Biochemist: The target is the group-specific protein from Bacillus.

Target sequence: MSISKYKIPSVNGEGWGVFLFDDTGIFTAITDFGNFSYWFETWNGESMKDFLSSRRPDQVLCKIANEDVIDIDRTIEYIKENLLMDRRAMTFTEEEAREEWKLIQELQEDLDNFSNDVVFQYWYEKTKIQFDDGFCRYKYPSAAVRFCNETFVRLQEKIRLEMGN

Starting minibinder: MTEEERRAEEIFGKFFFGEDPTEEDARYFAAFLVARLKDEKVKEKAESLANEYIALLSKDDKSKRQDVFFELVEIQSEIIIEERQ

The two are predicted to dock like this:
């Protein structure tokens, strides 16, 4: 059982990484964008080098990270969509919808000035909009996205060059 | 869906994503609403709101522009509610 080790240098002062993995599927990366690890399920007979070099960045992203960062823009869009749906379903009168719209505008202004958690909590305690499955929408951390699209891609390129040689 | 309905839906979508509807968008959206309204006072309100929005495009107050355009969206909501009854 051998461990593969790769060092990916910085580009323009960022994006470096050190990768350790083996054919059992264990993968570890210590990088400028953070530390990532996962135990991949490789197909029978497939080397880890073959597996990693054939992955798309989005296939790796969903394994090494979670959508746990609040996507403010999409969250506001979702809140507005629910307000309009509630107005058109006659859950709100015109006057009530105007009041909710003003609360959303206050929320947006406050997000520029205060902690997101505090601002959303304050707004949530005042809003009458009902949400079946919560109101927050989430995205992947930007660091994980950059890792998958930048440093990991350069690892793949290095592996492909070694194998094609 | 008619081409008129599709275009009105596109303008509505611009507003949702925080992108400012253009002067042409506002005039089209108001005309679309007017064609579907029965009450002459509401038709005049829709036209007045579009003109107010257009006047605000040269101003540096996005929040006020959004408030005015939301009033047009509310009129569209009333039409949809009436059509479902």
């Amino acid at each position: 059982m051998s461990i593969s080790k790769y060092k990916i240098p910085s580009v323009n002062g960022e994006g470096w990484g050190v990768f350790l993995f083996d054919d059992t599927g264990i993968f570890t990366a210590i990088t400028d964008f953070g530390n990532f690890s996962y135990w991949f399920e490789t197909w029978n007979g497939e080397s880890m080098k073959d597996f990693l070099s054939s992955r798309r960045p989005d296939q790796v992203l969903c394994k090494i990270a979670n959508e746990d960062v609040i996507d403010i823009d999409r969250t506001i869009e979702y809140i507005k969509e629910n307000l309009l749906m509630d107005r058109r379903a006659m859950t709100f009168t015109e006057e009530e919808a105007r009041e909710e719209w003003k609360l959303i505008q206050e929320l947006q202004e406050d997000l520029d000035n205060f902690s997101n958690d505090v601002v959303f909590q304050y707004w949530y305690e005042k809003t009458k909009i009902q949400f079946d499955d919560g109101f927050c929408r989430y995205k992947y951390p930007s660091a994980a996205v950059r890792f998958c699209n930048e440093t990991f891609v350069r690892l793949q390129e290095k592996i492909r060059l070694e194998m094609g040689n | 869906m008619t081409e008129e309905e599709r275009r009105a839906e596109e303008i509505f979508g611009k507003f949702f994503f925080g992108e400012d509807p253009t002067e042409e968008d506002a005039r089209y959206f108001a005309a679309f609403l007017v064609a579907r309204l029965k009450d002459e006072k509401v038709k005049e309100k829709a036209e007045s709101l579009a003109n107010e929005y257009i006047a605000l495009l040269s101003k540096d107050d996005k929040s006020k522009r959004q408030d005015v355009f939301f009033e047009l969206v509310e009129i569209q909501s009333e039409i949809i509610i009436e059509e479902r009854q």

All structures and binding effects here are inferred by computation, not observed.

How does the binder fare with F12M and F16K?

Structural biologist: Both phenylalanines sit in helix 1, with unknown partners because the starting design cannot be reliably placed on the target. The pair is predicted to weaken binding. Placement remains uncertain, so contacts cannot explain why. The start remains the working design.

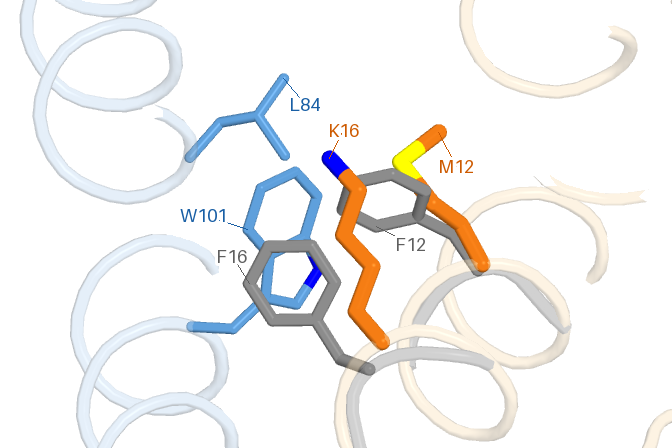
F12M and F16K near target L84 and W101, with the old binder overlaid on the new pose; old side chains are gray, new ones orange and target residues blue. Here and below, any dashes link polar atoms that lie close in one sampled model; the text goes by what most predictions agree on, which may be fewer bonds.

Biochemist: What about I80Y with I81Q?

Structural biologist: These isoleucines are in helix 4, also without assignable partners. This design is a poorer predicted binder and is set aside. Its position on the target is too doubtful to suggest a cause.

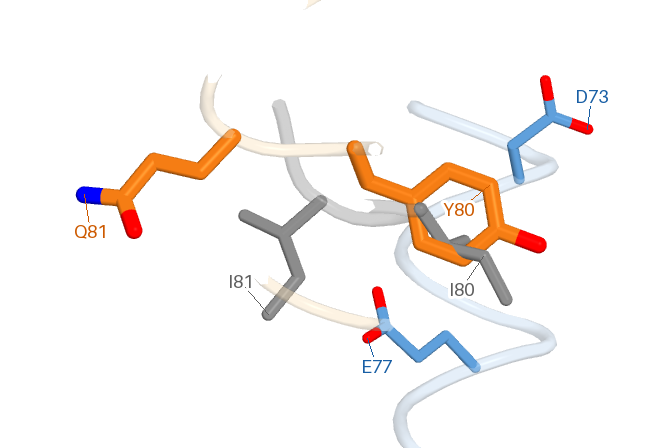
I80Y and I81Q near target D73 and E77, with the old binder overlaid on the new pose.

Biochemist: And E74L?

Structural biologist: This replaces a helix 4 glutamate whose contacts are likewise unknown. The edit is predicted to strengthen binding greatly and enters the working design. The binder now has a well-defined position, with L74 against target R87 and E94. Although charged at their tips, those side chains have hydrocarbon stems. Leucine probably covers them, whereas glutamate would bring a negative charge close to target E94.

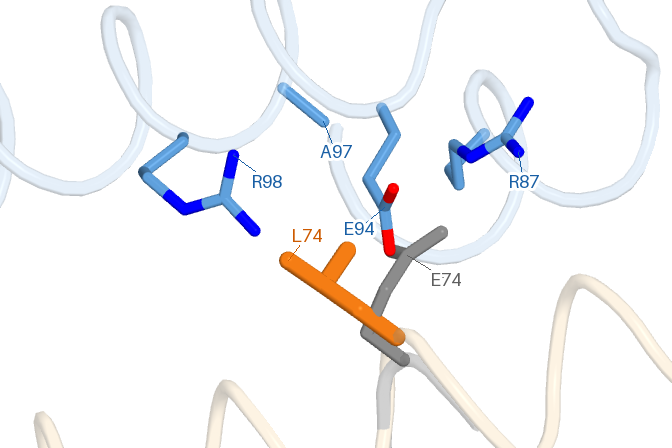
E74L with target R87, E94, A97 and R98.

Biochemist: From there, what do L74F and E78D do?

Structural biologist: L74 rests on target R87 and E94, while binder E78, a helical turn away, forms a salt bridge with that same arginine. The pair is strongly disfavored by the calculation, and no dependable binding mode remains. The ring may be too bulky, or aspartate too short for the bridge; the two effects cannot be separated.

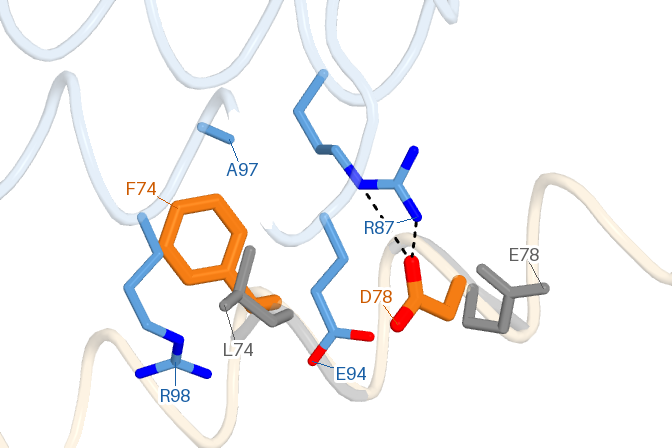
L74F and E78D with target R87, E94, A97 and R98.

Biochemist: How about F15Y with S63L?

Structural biologist: F15, in helix 1, lies against target W101. S63, in helix 4, hydrogen-bonds to target Q105 through both backbone and side chain. These edits are predicted to impair binding and are not kept.

Y15 still meets the tryptophan. L63 keeps the backbone bond and leans on target Q105 and E109, but has no hydroxyl to bond with. Elsewhere, binder F16, F17 and E71 gain contact with target K80, E77 and R98, respectively, while binder E9 and F12 lose target R88, and binder F70 loses target L84. The losses may outweigh the gains, though neither edit can be singled out.

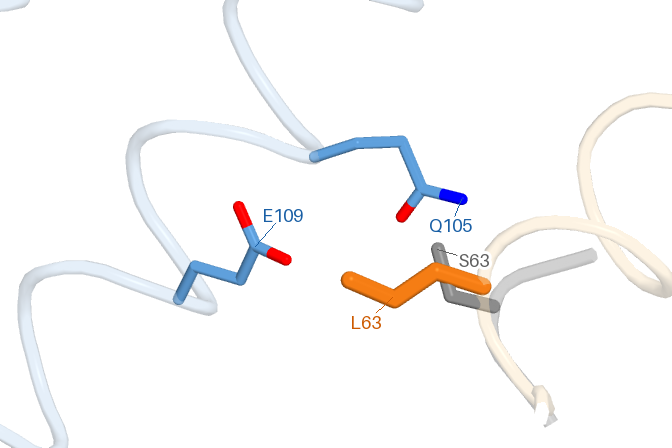
S63L with target Q105 and E109.

Biochemist: What happens with L74Y and Q85V?

Structural biologist: L74 contacts target R87 and E94, and Q85, at the binder's tail, only grazes target M90. This is a much poorer predicted binder, with no trustworthy placement. Since the tail makes so little contact, I suspect the aromatic ring at 74 fits badly, although that edit is not isolated.

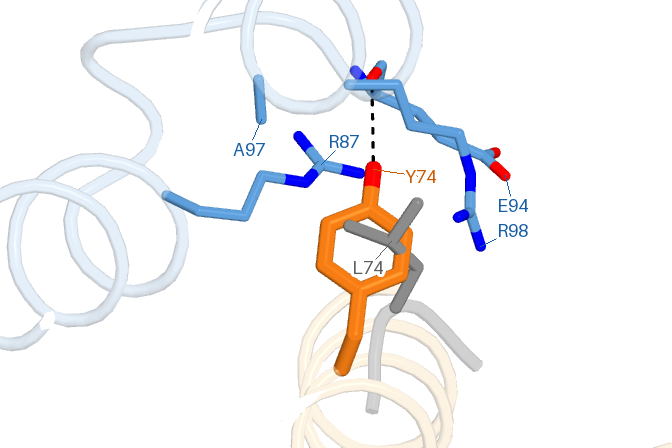
L74Y with target R87, E94, A97 and R98.

Biochemist: And F70N?

Structural biologist: F70, in helix 4, nestles among target L84, A97, R98 and W101. The edit is predicted to be highly deleterious, and the complex becomes uncertain. A small, polar asparagine presumably cannot fill this largely hydrophobic patch. The working design keeps F70.

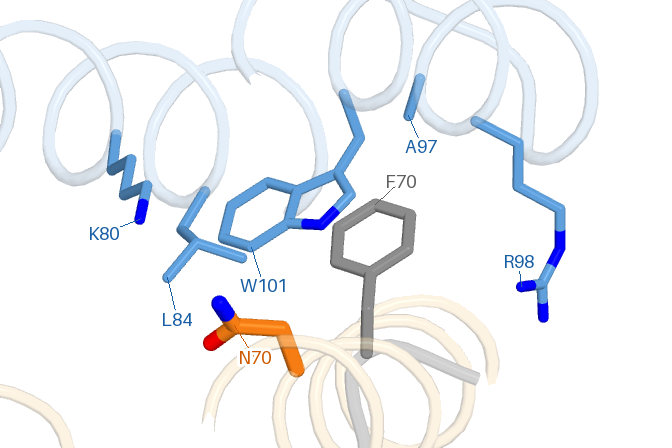
F70N with target K80, L84, A97, R98 and W101.

Biochemist: What comes of F17Y with R84N?

Structural biologist: F17, in helix 1, brushes target E77, and binder R84, in helix 4, hydrogen-bonds to the backbone of target R88. The pair is predicted to be roughly neutral and is not carried forward.

Y17 sits more fully against target E77, while N84 has no lasting partner. Binder F16 and E71 pick up target K80 and R98, and binder S77 hydrogen-bonds to target R88. However, binder E9 and F12 lose that arginine, and binder D67 loses its bond to target Q105. These changes may simply cancel.

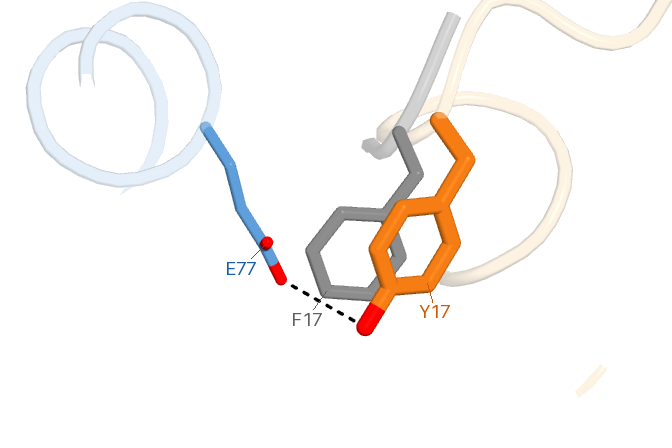
F17Y near target E77, with the old binder overlaid on the new pose.

Biochemist: What does A50L do?

Structural biologist: A50 is in helix 3 and makes no consistent contact with the target. Predicted binding is essentially unchanged, so alanine stays. Leucine does not engage the target either, which probably explains why the extra bulk matters little.

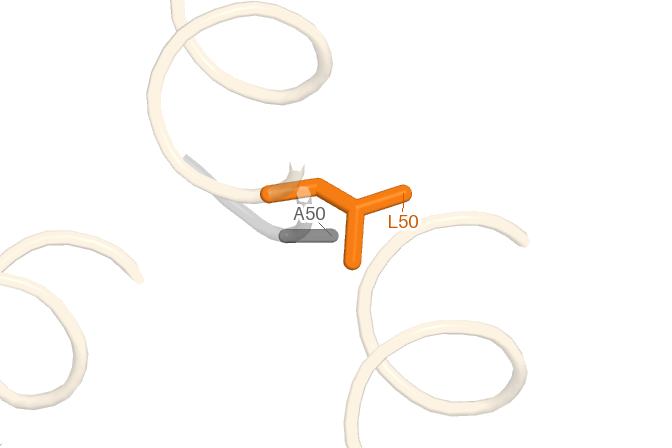
A50L, with no target residue close enough to be drawn.

Biochemist: Suppose F15Y is combined with F70N?

Structural biologist: Both phenylalanines touch target W101, and F70 also meets target L84, A97 and R98. The combination is predicted to weaken binding sharply, leaving the binder's position unresolved. F70N does much the same alone, so it could account for this without any contribution from F15Y.

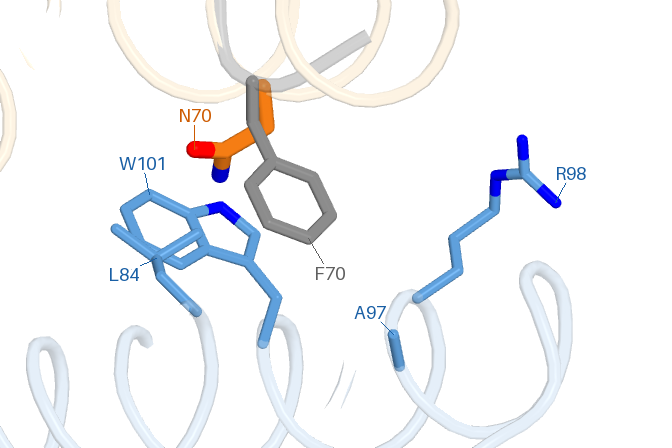
F70N near target L84, A97, R98 and W101, with the variant overlaid on the earlier design's pose.

Biochemist: How does L74R compare?

Structural biologist: The leucine lies across target R87 and E94. Arginine is heavily disfavored by the calculation, and its contacts cannot be assigned. It could in principle pair with target E94, but target R87 and R98 are nearby. With both charges present, this site seems better suited to a neutral aliphatic side chain.

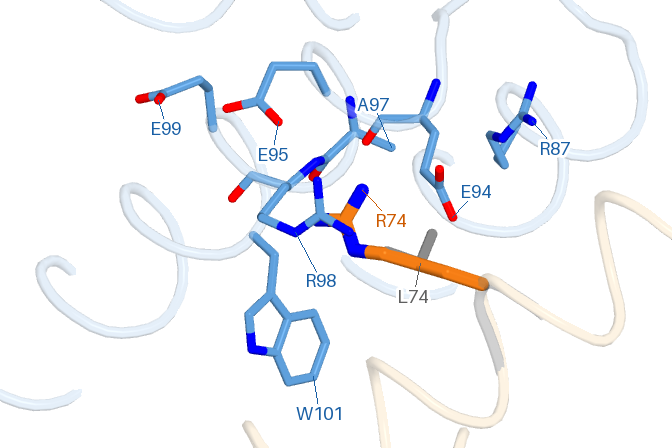
L74R near target R87, E94, E95, A97, R98, E99 and W101, with the variant overlaid on the earlier design's pose.

Biochemist: And F70M together with I80D?

Structural biologist: F70 occupies the patch around target L84 and W101, while binder I80 presses against target R88. This design is a far poorer predicted binder, without a reliable docking position. Methionine is hydrophobic but may not reproduce the ring's flat surface, and aspartate may sacrifice packing against the arginine despite its complementary charge. Either edit could be responsible.

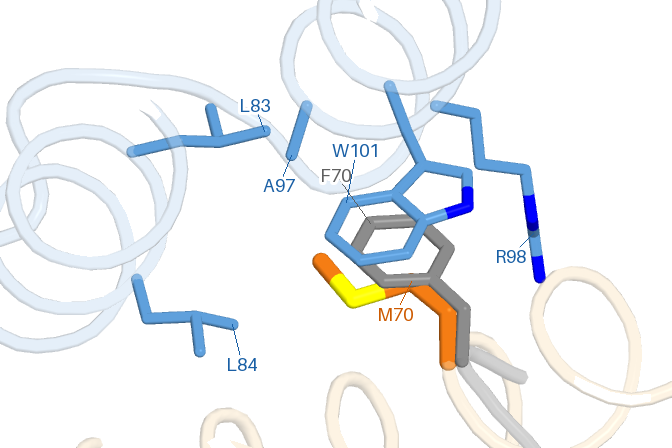
F70M with target L83, L84, A97, R98 and W101.

Biochemist: What about F70Y?

Structural biologist: This adds a hydroxyl to the ring that contacts target L84, A97, R98 and W101. It is predicted to impair binding severely, and no clear arrangement of the complex emerges. The likely lesson is that an aromatic ring is not enough: the site may lack either room or a hydrogen-bond partner for the hydroxyl.

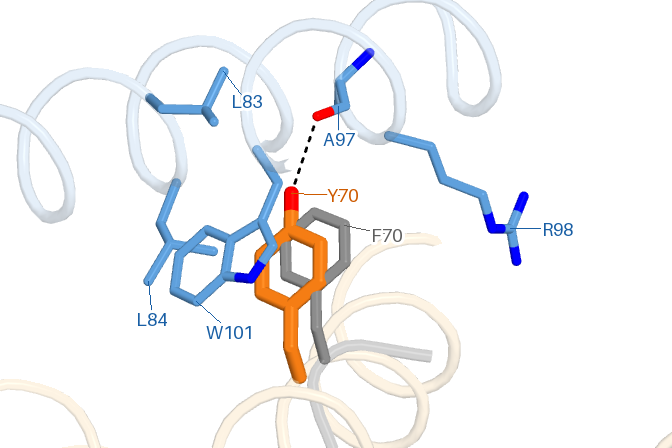
F70Y with target L83, L84, A97, R98 and W101.

Biochemist: How do F70K and L74E fare?

Structural biologist: Together, F70 and L74 cover target L84, R87, E94, A97, R98 and W101. The pair is predicted to be strongly deleterious, and the binder can no longer be placed with confidence. Burying charged groups is costly, which plausibly hurts at both positions. The working design still carries only E74L.

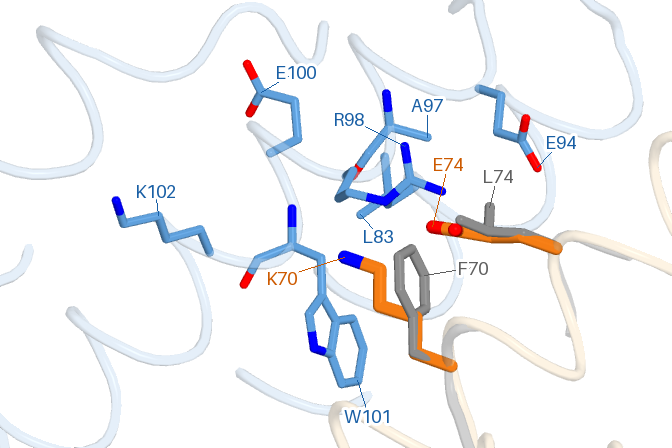
F70K and L74E near target L83, E94, A97, R98, E100, W101 and K102, with the variant overlaid on the earlier design's pose.

Biochemist: What happens with F12Y?

Structural biologist: In the working design, F12 rests against target L84 and R88. The edit is predicted to be about neutral and is not adopted. Y12 keeps the leucine contact but loses the arginine, while binder E71 gains packing against target R98. This position appears more tolerant of a hydroxyl than position 70.

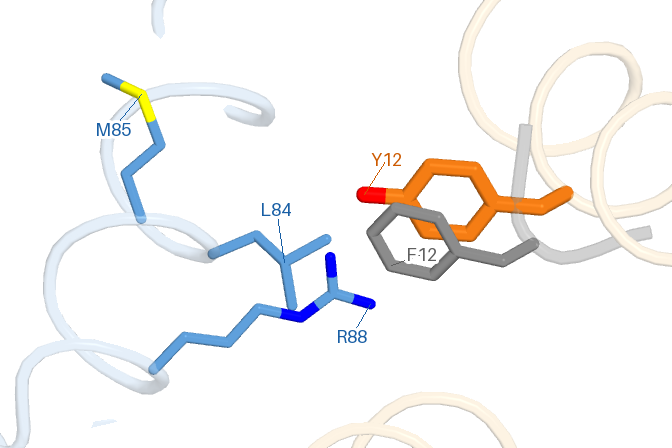
F12Y with target L84, M85 and R88.

Biochemist: And F12I with F17R?

Structural biologist: F12 contacts target L84 and R88, while F17 only skims target E77. The pair is predicted to improve binding, and both edits join the working design.

R17 lies along target E77 and forms a salt bridge with it, whereas I12 touches target L84 and R88 only lightly. Binder F16 gains target K80 and W101, and binder E71 gains target R98. Hydrogen bonds from binder S63 and D67 to target Q105 are lost, as is the contact of binder F70 with target L84. The new charge pair is a plausible reason for the gain, but neither edit appears alone, and the smaller I12 may also let helix 1 settle differently.

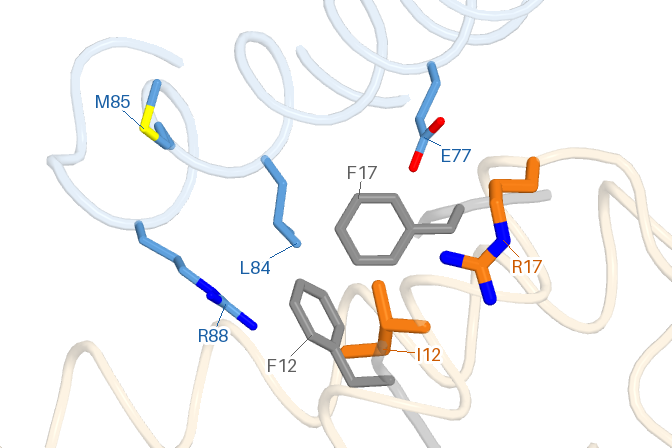
F12I and F17R with target E77, L84, M85 and R88.

Biochemist: What does E78N do on that background?

Structural biologist: Binder E78 forms a salt bridge with target R87 but sits near the like charge of target E94. The edit is predicted to be approximately neutral, so E78 stays. N78 hydrogen-bonds to both residues, and removing an attraction along with a repulsion probably leaves little net change.

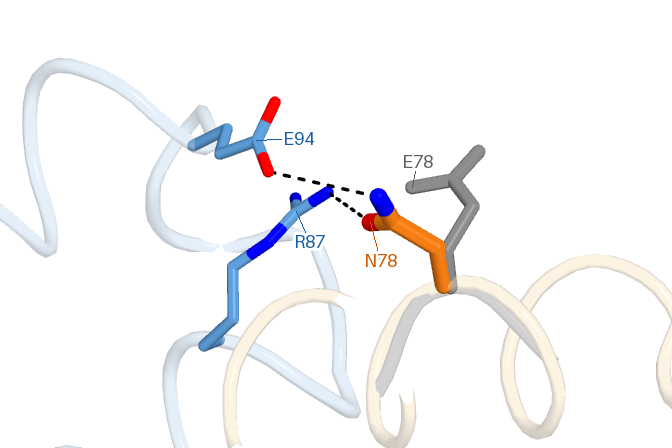
E78N with target R87 and E94.

Biochemist: Which design comes out best overall?

Structural biologist: The one carrying F12I, F17R and E74L. It is a far better predicted binder than the start, with a confidently modelled interface.

Its sequence: MTEEERRAEEIIGKFFRGEDPTEEDARYFAAFLVARLKDEKVKEKAESLANEYIALLSKDDKSKRQDVFFELVLIQSEIIIEERQ

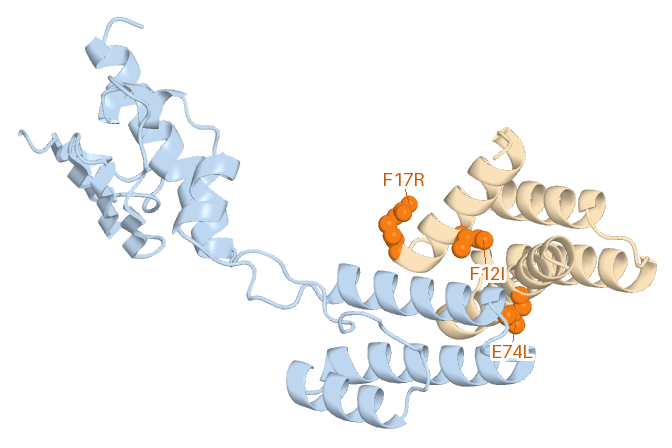
The whole final complex, with the target pale blue, the binder pale orange and the side chains changed by F12I, F17R and E74L as orange spheres.

Biochemist: So what does this target want from a binder?

Structural biologist: The predictions favor a closely fitted hydrophobic center on helix 4. In the best design, phenylalanine at 70 meets target L83, A97 and W101, and leucine at 74 meets target E94 and R98. Binder V73, I80 and I81 extend that surface over target L84, R87, R88 and M90. From helix 1, F15 and F16 both contact target W101, with F16 also reaching target K80, E81 and L84.

Around this center, the favored design has complementary charges: binder R17 pairs with target E77, and binder E9, E71 and E78 with target R88, R98 and R87, respectively. Binder Q66, D67, Q76 and R84 add hydrogen bonds, though the separate worth of most of these polar contacts is untested. The calculation tolerates tyrosine at binder position 12, leucine at 50 and asparagine at 78.

The predictions argue most clearly against asparagine or even tyrosine at binder position 70, and against either charge at 74. Methionine or lysine at 70 and aromatic rings at 74 also look unfavorable, though only on the evidence of paired edits. They favor keeping F70 and L74 and matching the target's charges around them.